Student: How does a binder grip a site made largely of loops, where prolines and other nonpolar groups lie among amides, acids and an arginine? The target is an EVE domain-containing protein, and the binder is a helical miniprotein of 81 residues.

Target sequence: MNKQMVNYWLAKQEPSGPRGYNFSTLQKEKTTVWDGVHNNLALKHMRSMKKGDQILYYHTGDERQAVGIMTVTSEPYPNPNEDNERFIVVDVKFKKRLKKSVSLEQMKQEKSFKDWELLRIGRLSVMPVPKNIWDKIIKLSQ

Starting binder: DRPLIRKAERVREQLLTAMRRGDPAALGLAERYVFLVGLLVEIYEEKARRDDRRYGAYLRFFRRMLRRARRRLADARRAAQ

Here is the predicted structure of the unmutated complex.
């Protein structure tokens, strides 16, 4: 019996502007640190991440769409730039660009997504993706 | 290391503010930020050479920070054209 426990997440990022970091840049750079998260619920989700977990990369602003997948490559660790150790980060790497981006509008049309945190909590930047929702997003991206 | 980290953080905040405002000071701030983060990378390269288990993750963190700093400098140079 061979079962790999991989959790699925979504993380939001502005694609442009002074704080922007789009998925194409991650693809070129291959790795980055997911930092700057200060919301307590988002931090709680990040503390539950494990190496090998997969994250949908979601562009905010005018795009409002999932564009690709990245992989968690570290345990959570304190942000060296923060005095308070509650502010944690994880390392991530590029995994895959979606063939078709999946927009927030497409996600809102899915009745089974009704209670998912992306649609319920507008200010939340990191959240789990239940497996059934993940699979549906992947199908929509093909 | 802490005084240097705090100085780099302060310059980063000034840089992001200048970039939002279109302030021409952004270019000089971006150059200073790259310099300060570069010093942090050098310090952590030496620390990680001596104790990779303790400092290896922080070296990787500051190397990524330097990549971000260099991208901001490139953006500031284009905006100054």
């Amino acid at each position: 019996m061979n079962k790999q426990m991989v959790n699925y997440w979504l993380a939001k990022q502005e694609p442009s502007g002074p704080r922007g970091y789009n998925f194409s840049t991650l693809q070129k750079e291959k790795t980055t640190v997911w930092d700057g998260v200060h919301n307590n619920l988002a931090l709680k989700h990040m503390r539950s991440m494990k190496k090998g977990d997969q994250i949908l990369y979601y562009h905010t602003g005018d795009e409002r769409q999932a564009v690709g997948i990245m992989t968690v490559t570290s345990e959570p660790y304190p942000n060296p730039n923060e005095d308070n150790e509650r502010f944690i980060v994880v390392d991530v790497k590029f995994k895959k660009r979606l063939k078709k981006s999946v927009s927030l509008e497409q996600m809102k049309q899915e009745k089974s997504f009704k209670d998912w945190e992306l649609l319920r909590i507008g200010r939340l930047s990191v959240m789990p993706v239940p497996k059934n929702i993940w699979d549906k997003i992947i199908k929509l991206s093909q | 290391d802490r005084p240097l980290i705090r100085k780099a953080e302060r310059v980063r905040e000034q840089l992001l503010t200048a970039m939002r405002r279109g302030d021409p000071a952004a270019l000089g701030l971006a150059e200073r930020y790259v310099f300060l983060v570069g010093l942090l990378v050098e310090i952590y390269e030496e620390k990680a050479r001596r104790d990779d288990r303790r400092y290896g993750a922080y070296l990787r963190f500051f190397r990524r920070m330097l990549r971000r700093a260099r991208r901001r400098l490139a953006d500031a140079r284009r905006a100054a054209q």

Tutor: It has to cover the nonpolar surface while compensating polar groups for the water they lose. Every structure and binding effect we discuss is computed, not measured. Each mutant is built on and compared with the best design so far, the incumbent.

Student: What does Phe62Tyr do in the binder's third helix?

Tutor: Predicted binding is essentially unchanged. Either ring rests against target Pro80, and the added hydroxyl forms a hydrogen bond with target Asn81, as does binder Glu9. These bonds may only repay the cost of displacing water. The starting design remains the incumbent.

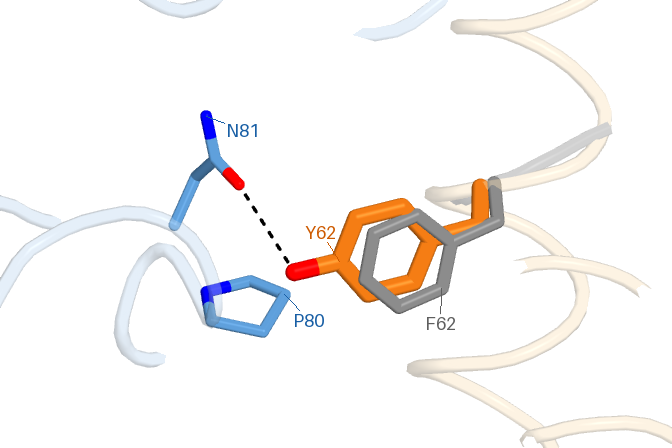
Phe62Tyr is shown with the old side chain in gray, the new one in orange, and target Pro80 and Asn81 in blue. In every panel, a dashed line is a polar contact in that particular model; the text follows the consensus of the predictions, so the two can differ.

Student: And Glu9Val + Ala48Val, in the first and second helices?

Tutor: The pair is expected to reduce affinity greatly. Binder Glu9 only grazes target Asn81, and Ala48 has no lasting contact with the target. The mutant cannot be placed reliably. Valine's branched side chain suits helices poorly, which might matter, but neither substitution can be singled out.

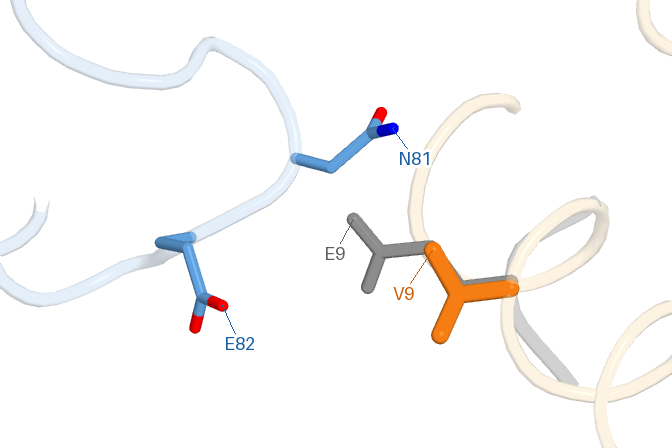
Glu9Val, overlaid on the earlier design's pose, appears with target Asn81 and Glu82.

Student: How about Ile5Arg + Phe61His?

Tutor: Predicted binding is far weaker, and the bound arrangement becomes uncertain. In the incumbent, Ile5 of the first helix brushes target Pro80 and Asn81, while Phe61 of the third nestles among target Val33, Tyr77, Asn79, Pro80 and Asn81. A smaller, more polar histidine plausibly fills that space badly, though the new arginine may contribute.

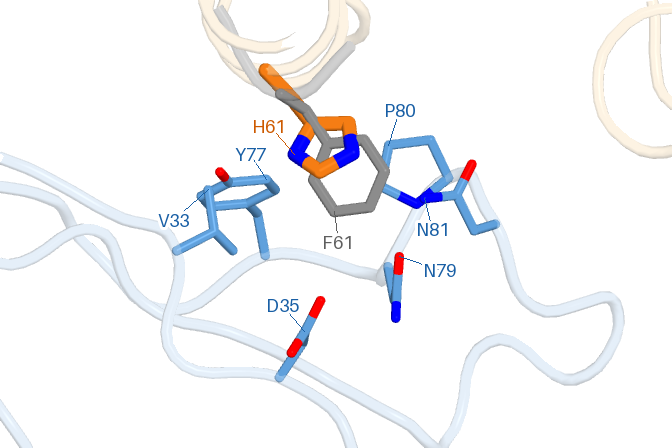
Phe61His is shown among target Val33, Asp35, Tyr77, Asn79, Pro80 and Asn81.

Student: What happens with Ile5Gly alone?

Tutor: It is predicted to weaken binding. Isoleucine's light touch on target Pro80 and Asn81 explains little, and the mutant has no dependable placement to inspect. Glycine removes the side chain and frees the backbone, so it may loosen the first helix. Ile5 stays.

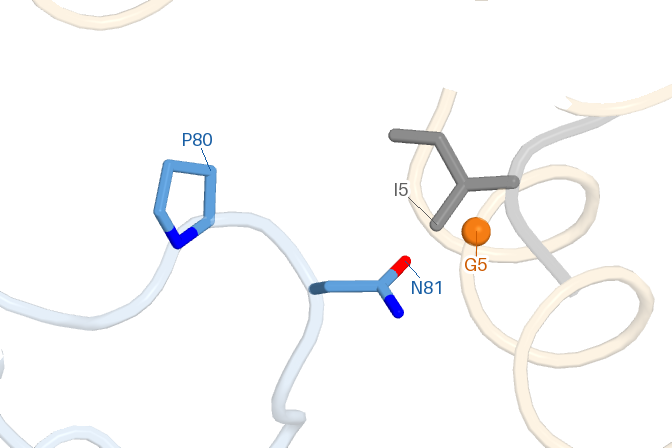
Ile5Gly is shown beside target Pro80 and Asn81.

Student: Farther along that helix, what about Arg20Glu?

Tutor: This is expected to enhance affinity greatly. Binder Arg20 holds a positive charge near target Arg19, whereas glutamate forms a salt bridge with that arginine and lies against target Pro18. Turning repulsion into attraction is the likely reason. This mutant becomes the incumbent.

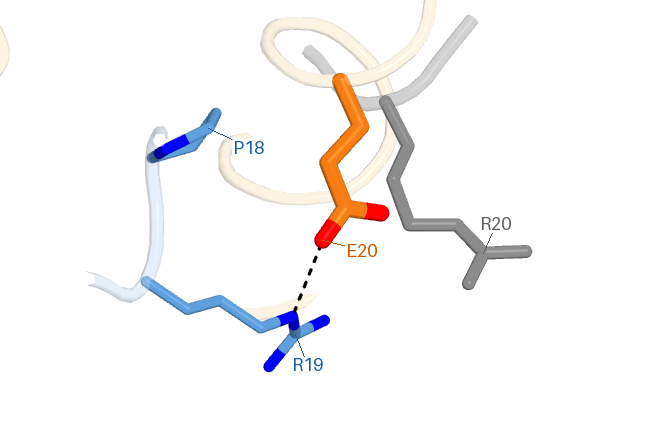
Arg20Glu appears with target Pro18 and Arg19.

Student: How does Tyr58His + Arg68Asn fare in the third helix?

Tutor: It is less likely to bind, by the model. Histidine keeps the tyrosine's contact with target Pro80 but loses Tyr77. Binder Arg68 hydrogen-bonds to target Thr32 and the Val33 backbone and pairs with Asp35, while the short, neutral asparagine merely skims target Tyr21 and Glu29. Either loss could matter, and neither substitution is kept.

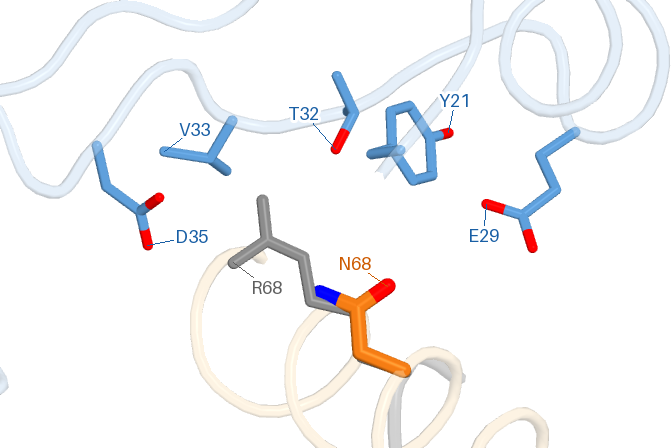
Arg68Asn is shown with target Tyr21, Glu29, Thr32, Val33 and Asp35.

Student: What does Glu20Asn do?

Tutor: Predicted binding is weaker. Asparagine gives up the salt bridge to target Arg19 and hardly reaches Pro18, although binder Arg71 gains contact with target Thr25. This suggests that glutamate offers more than relief from repulsion: its charge and reach seem useful in themselves. Glu20 stays.

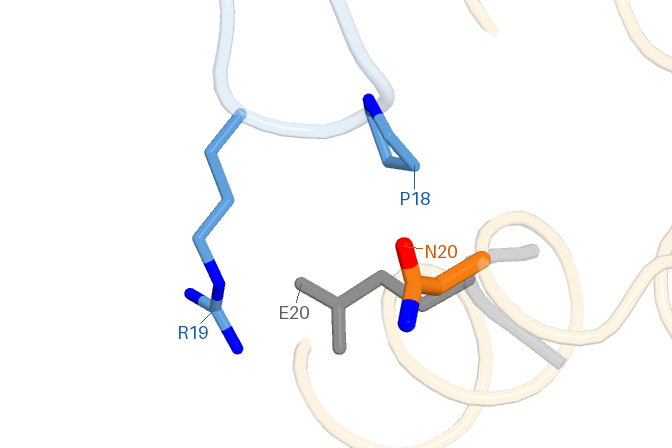
Glu20Asn appears beside target Pro18 and Arg19.

Student: And Thr17Asp, about a helical turn away?

Tutor: It is expected to reduce affinity. Threonine scarcely meets target Arg19, and aspartate makes a salt bridge to it. Elsewhere, binder Arg71 gains target Thr25 while binder Tyr58 loses target Tyr77. These contacts do not clearly explain the result. Aspartate's poor fit to helices, or crowding of negative charge near Glu20, might outweigh the bridge.

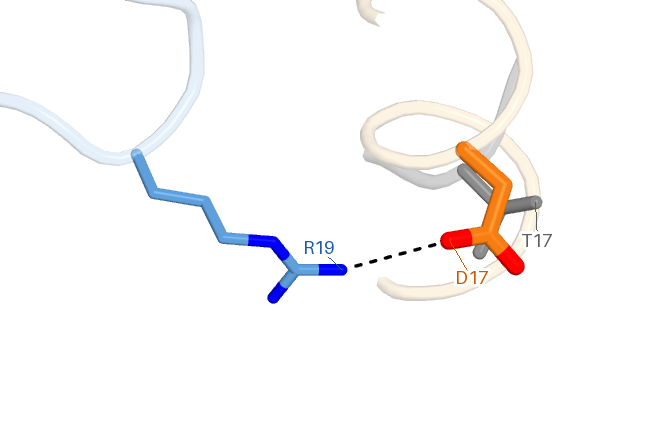
Thr17Asp is shown with target Arg19.

Student: What about Ala57Arg + Phe61Tyr in the third helix?

Tutor: Together they are predicted to be damaging. Arginine lies against target Tyr77, which alanine only brushes. Tyrosine preserves the ring's packing and adds hydrogen bonds to target Asp35 and Asn79. However, binder Arg6 loses its salt bridge to target Asp83, and binder Tyr58 loses target Tyr77. The extra bulk may shift the interface, so local gains could carry distant costs. The incumbent stands.

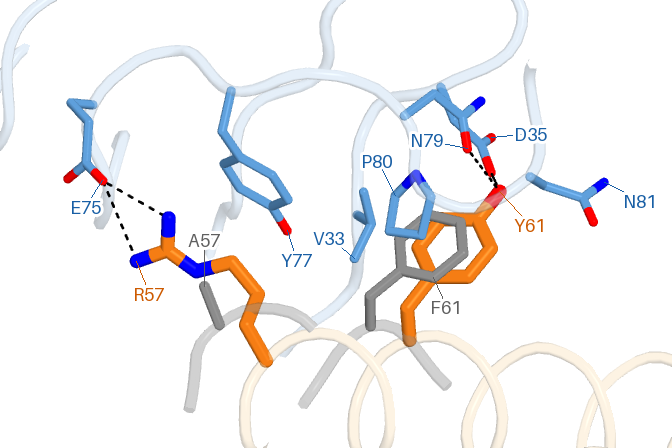
Ala57Arg + Phe61Tyr is shown with target Val33, Asp35, Glu75, Tyr77, Asn79, Pro80 and Asn81.

Student: In the first helix, how does Leu16Thr do?

Tutor: It is predicted to weaken binding sharply. Leucine covers target Pro18 and Arg19, whereas threonine reaches only Arg19, and binder Glu13 loses its salt bridge to that arginine. A larger nonpolar side chain probably suits the proline ring and helps position the neighboring charges. Leu16 is retained.

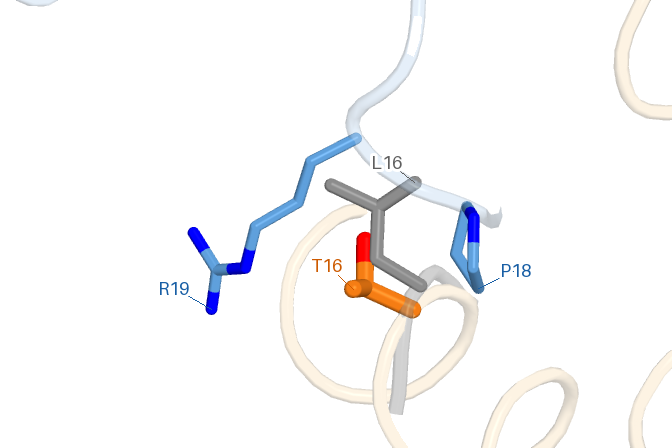
Leu16Thr appears with target Pro18 and Arg19.

Student: What comes of Arg53Ala + Arg72His, both in the third helix?

Tutor: Predicted binding is stronger, and both substitutions enter the incumbent. Position 53 has no persistent target contact either way. Binder Arg72 hydrogen-bonds to the backbone of target Pro18, a residue that histidine only grazes, while binder Arg2 gains a bond to the backbone of target Pro80. That exchange offers no clear explanation. Reduced repulsion within an arginine-rich helix is possible, but the credit cannot be divided.

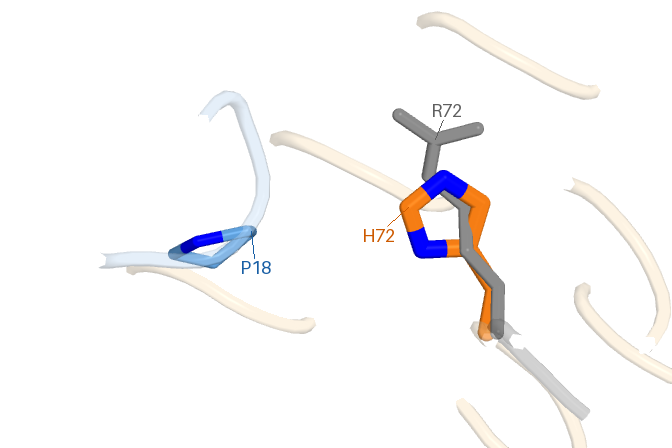
Arg72His is shown near target Pro18.

Student: And Arg60Asn + Phe61Leu?

Tutor: This mutant is much less likely to bind, by the model. Leucine keeps target Val33 and Pro80 but loses Asn79 and Asn81, and position 60 loses its faint contact with target Asp91. Binder Met65 gains target Asn81, yet binder Glu9, Arg64 and Arg67 lose polar links to target Asn81, Asp91 and Thr31, respectively. A need for the broad phenyl ring would fit, although this pair cannot isolate it.

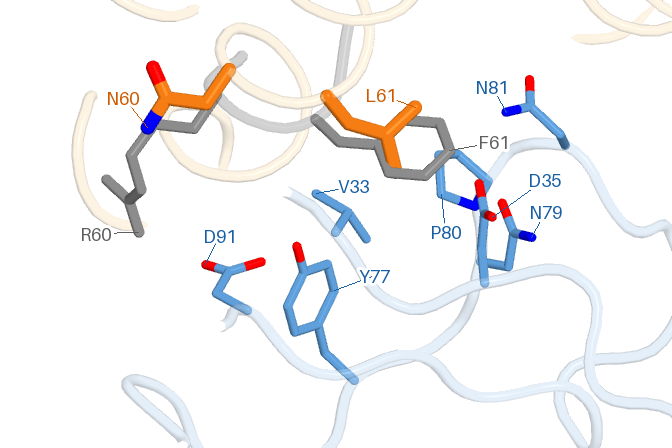
Arg60Asn + Phe61Leu appears with target Val33, Asp35, Tyr77, Asn79, Pro80, Asn81 and Asp91.

Student: What does Arg64Val do, a turn along that helix?

Tutor: It is predicted to be advantageous. Valine keeps the arginine's packing against target Thr32 and Val33 but gives up its salt bridge to Asp91. Binder Arg60 takes over that bridge, and binder Ala57 and Phe61 settle against target Tyr77. A compact nonpolar group may let the helix sit more snugly while a neighbor supplies the charge. Val64 is carried forward.

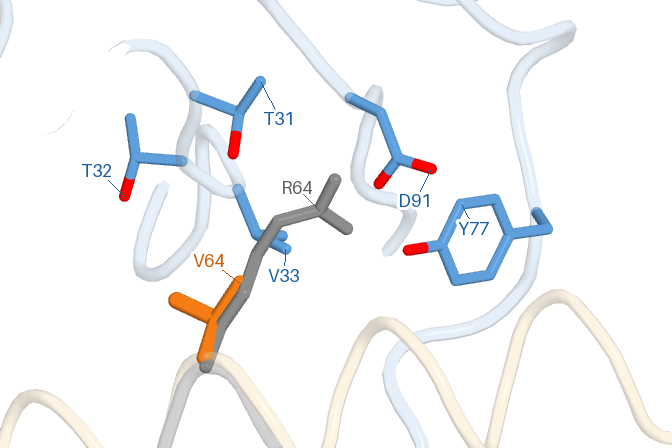
Arg64Val is shown with target Thr31, Thr32, Val33, Tyr77 and Asp91.

Student: How about Arg60Asp?

Tutor: It is expected to reduce affinity substantially. The salt bridge to target Asp91 disappears, and aspartate finds no stable partner. Binder Arg2 also loses its bond to the backbone of target Glu82, and binder Glu20 its packing against target Arg19. With Arg64 gone, Arg60 is probably the main counter-charge for Asp91, which an acid would instead repel. Arg60 stays.

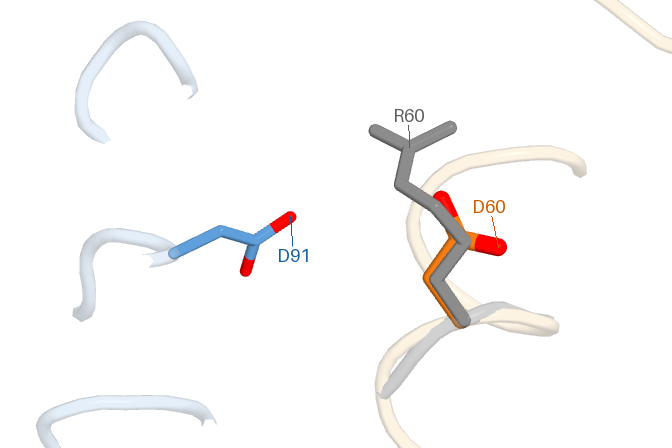
Arg60Asp appears with target Asp91.

Student: What happens with Thr17Ser + Arg67Gln?

Tutor: The pair is predicted to be tolerated, without displacing the incumbent. Serine, like threonine, only skims target Arg19. In the third helix, glutamine still lies against target Glu29 but lacks arginine's salt bridge to it and hydrogen bond to the target Thr31 backbone. Those links appear dispensable here, perhaps because water readily replaces them.

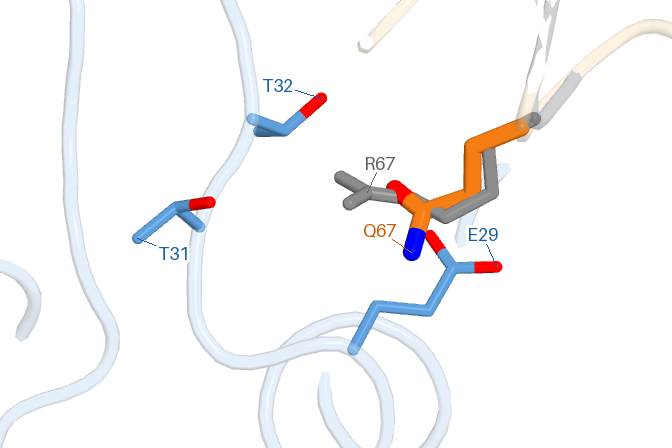
Arg67Gln is shown with target Glu29, Thr31 and Thr32.

Student: And Glu13Gly in the first helix?

Tutor: Predicted binding stays about level, so the incumbent holds. Glycine removes a salt bridge to target Arg19, and binder Glu20 stops packing against that residue. Glu20 keeps its own salt bridge, however, which may make another acid redundant.

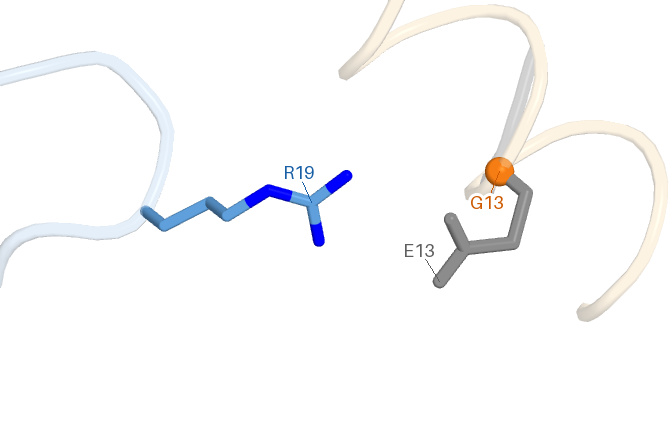
Glu13Gly appears beside target Arg19.

Student: What does Tyr58Ile do?

Tutor: It is expected to leave affinity much the same, and it is not adopted. Isoleucine keeps target Pro80 and loses Tyr77, while binder Arg2 gains contact with target Asp83. Nonpolar cover for the proline may suffice. Since histidine loses the same contact, this hints that Arg68Asn matters in the earlier pair, though histidine's polarity could also be responsible.

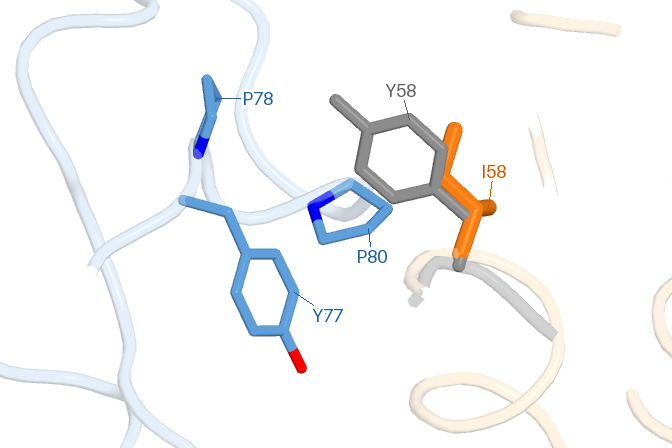
Tyr58Ile is shown with target Tyr77, Pro78 and Pro80.

Student: How does Glu9Leu + Glu13Gln fare?

Tutor: By the model, it is about as likely to bind as the incumbent, which stays. Leucine lies against target Asn81 without glutamate's hydrogen bond, and glutamine trades the salt bridge to target Arg19 for a glancing touch. Binder Arg2 loses its bond to the target Glu82 backbone, and binder Glu20 and Phe61 lose packing against target Arg19 and Tyr77, respectively. Neither replaced acid seems essential.

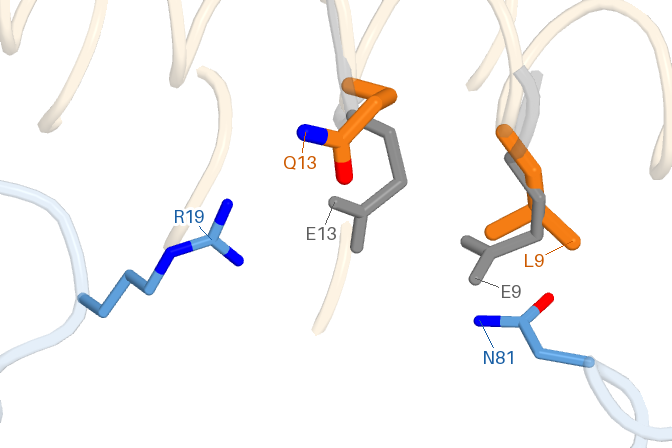
Glu9Leu + Glu13Gln appears with target Arg19 and Asn81.

Student: Which design is best overall?

Tutor: The one carrying Arg20Glu + Arg53Ala + Arg64Val + Arg72His. Its predicted binding is far stronger than the starting design's, and its interface is modelled with confidence.

Final binder: DRPLIRKAERVREQLLTAMERGDPAALGLAERYVFLVGLLVEIYEEKARRDDARYGAYLRFFRVMLRRARRHLADARRAAQ

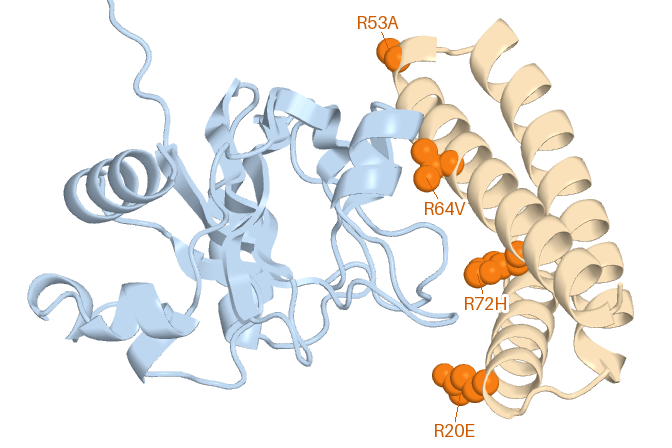
The final complex shows the target in pale blue and the binder in pale orange, with side chains that differ from the start as orange spheres.

Student: So what does this target want from a binder?

Tutor: On the binder's first helix, the predictions favor a sizeable nonpolar residue at 16 and glutamate at 20, together meeting target Pro18 and Arg19, and they prefer isoleucine to glycine at 5. On the third, they favor compact valine at 64 against target Thr32 and Val33, arginine at 60 opposite target Asp91, and nonpolar surface at 58 and 62 over target Pro80. They also support keeping Phe61 between target Val33 and the Pro80 loop, and Arg68 by target Asp35, although that evidence comes only from paired substitutions.

They disfavor like charges facing target Arg19 or Asp91, a small polar residue at binder position 16, and aspartate at 17. Binder charges at 9, 13 and 67 appear negotiable. An added hydrogen bond or salt bridge does not by itself strengthen predicted binding, so the favored binder matches charges at 20 and 60 while preserving the nonpolar packing around them.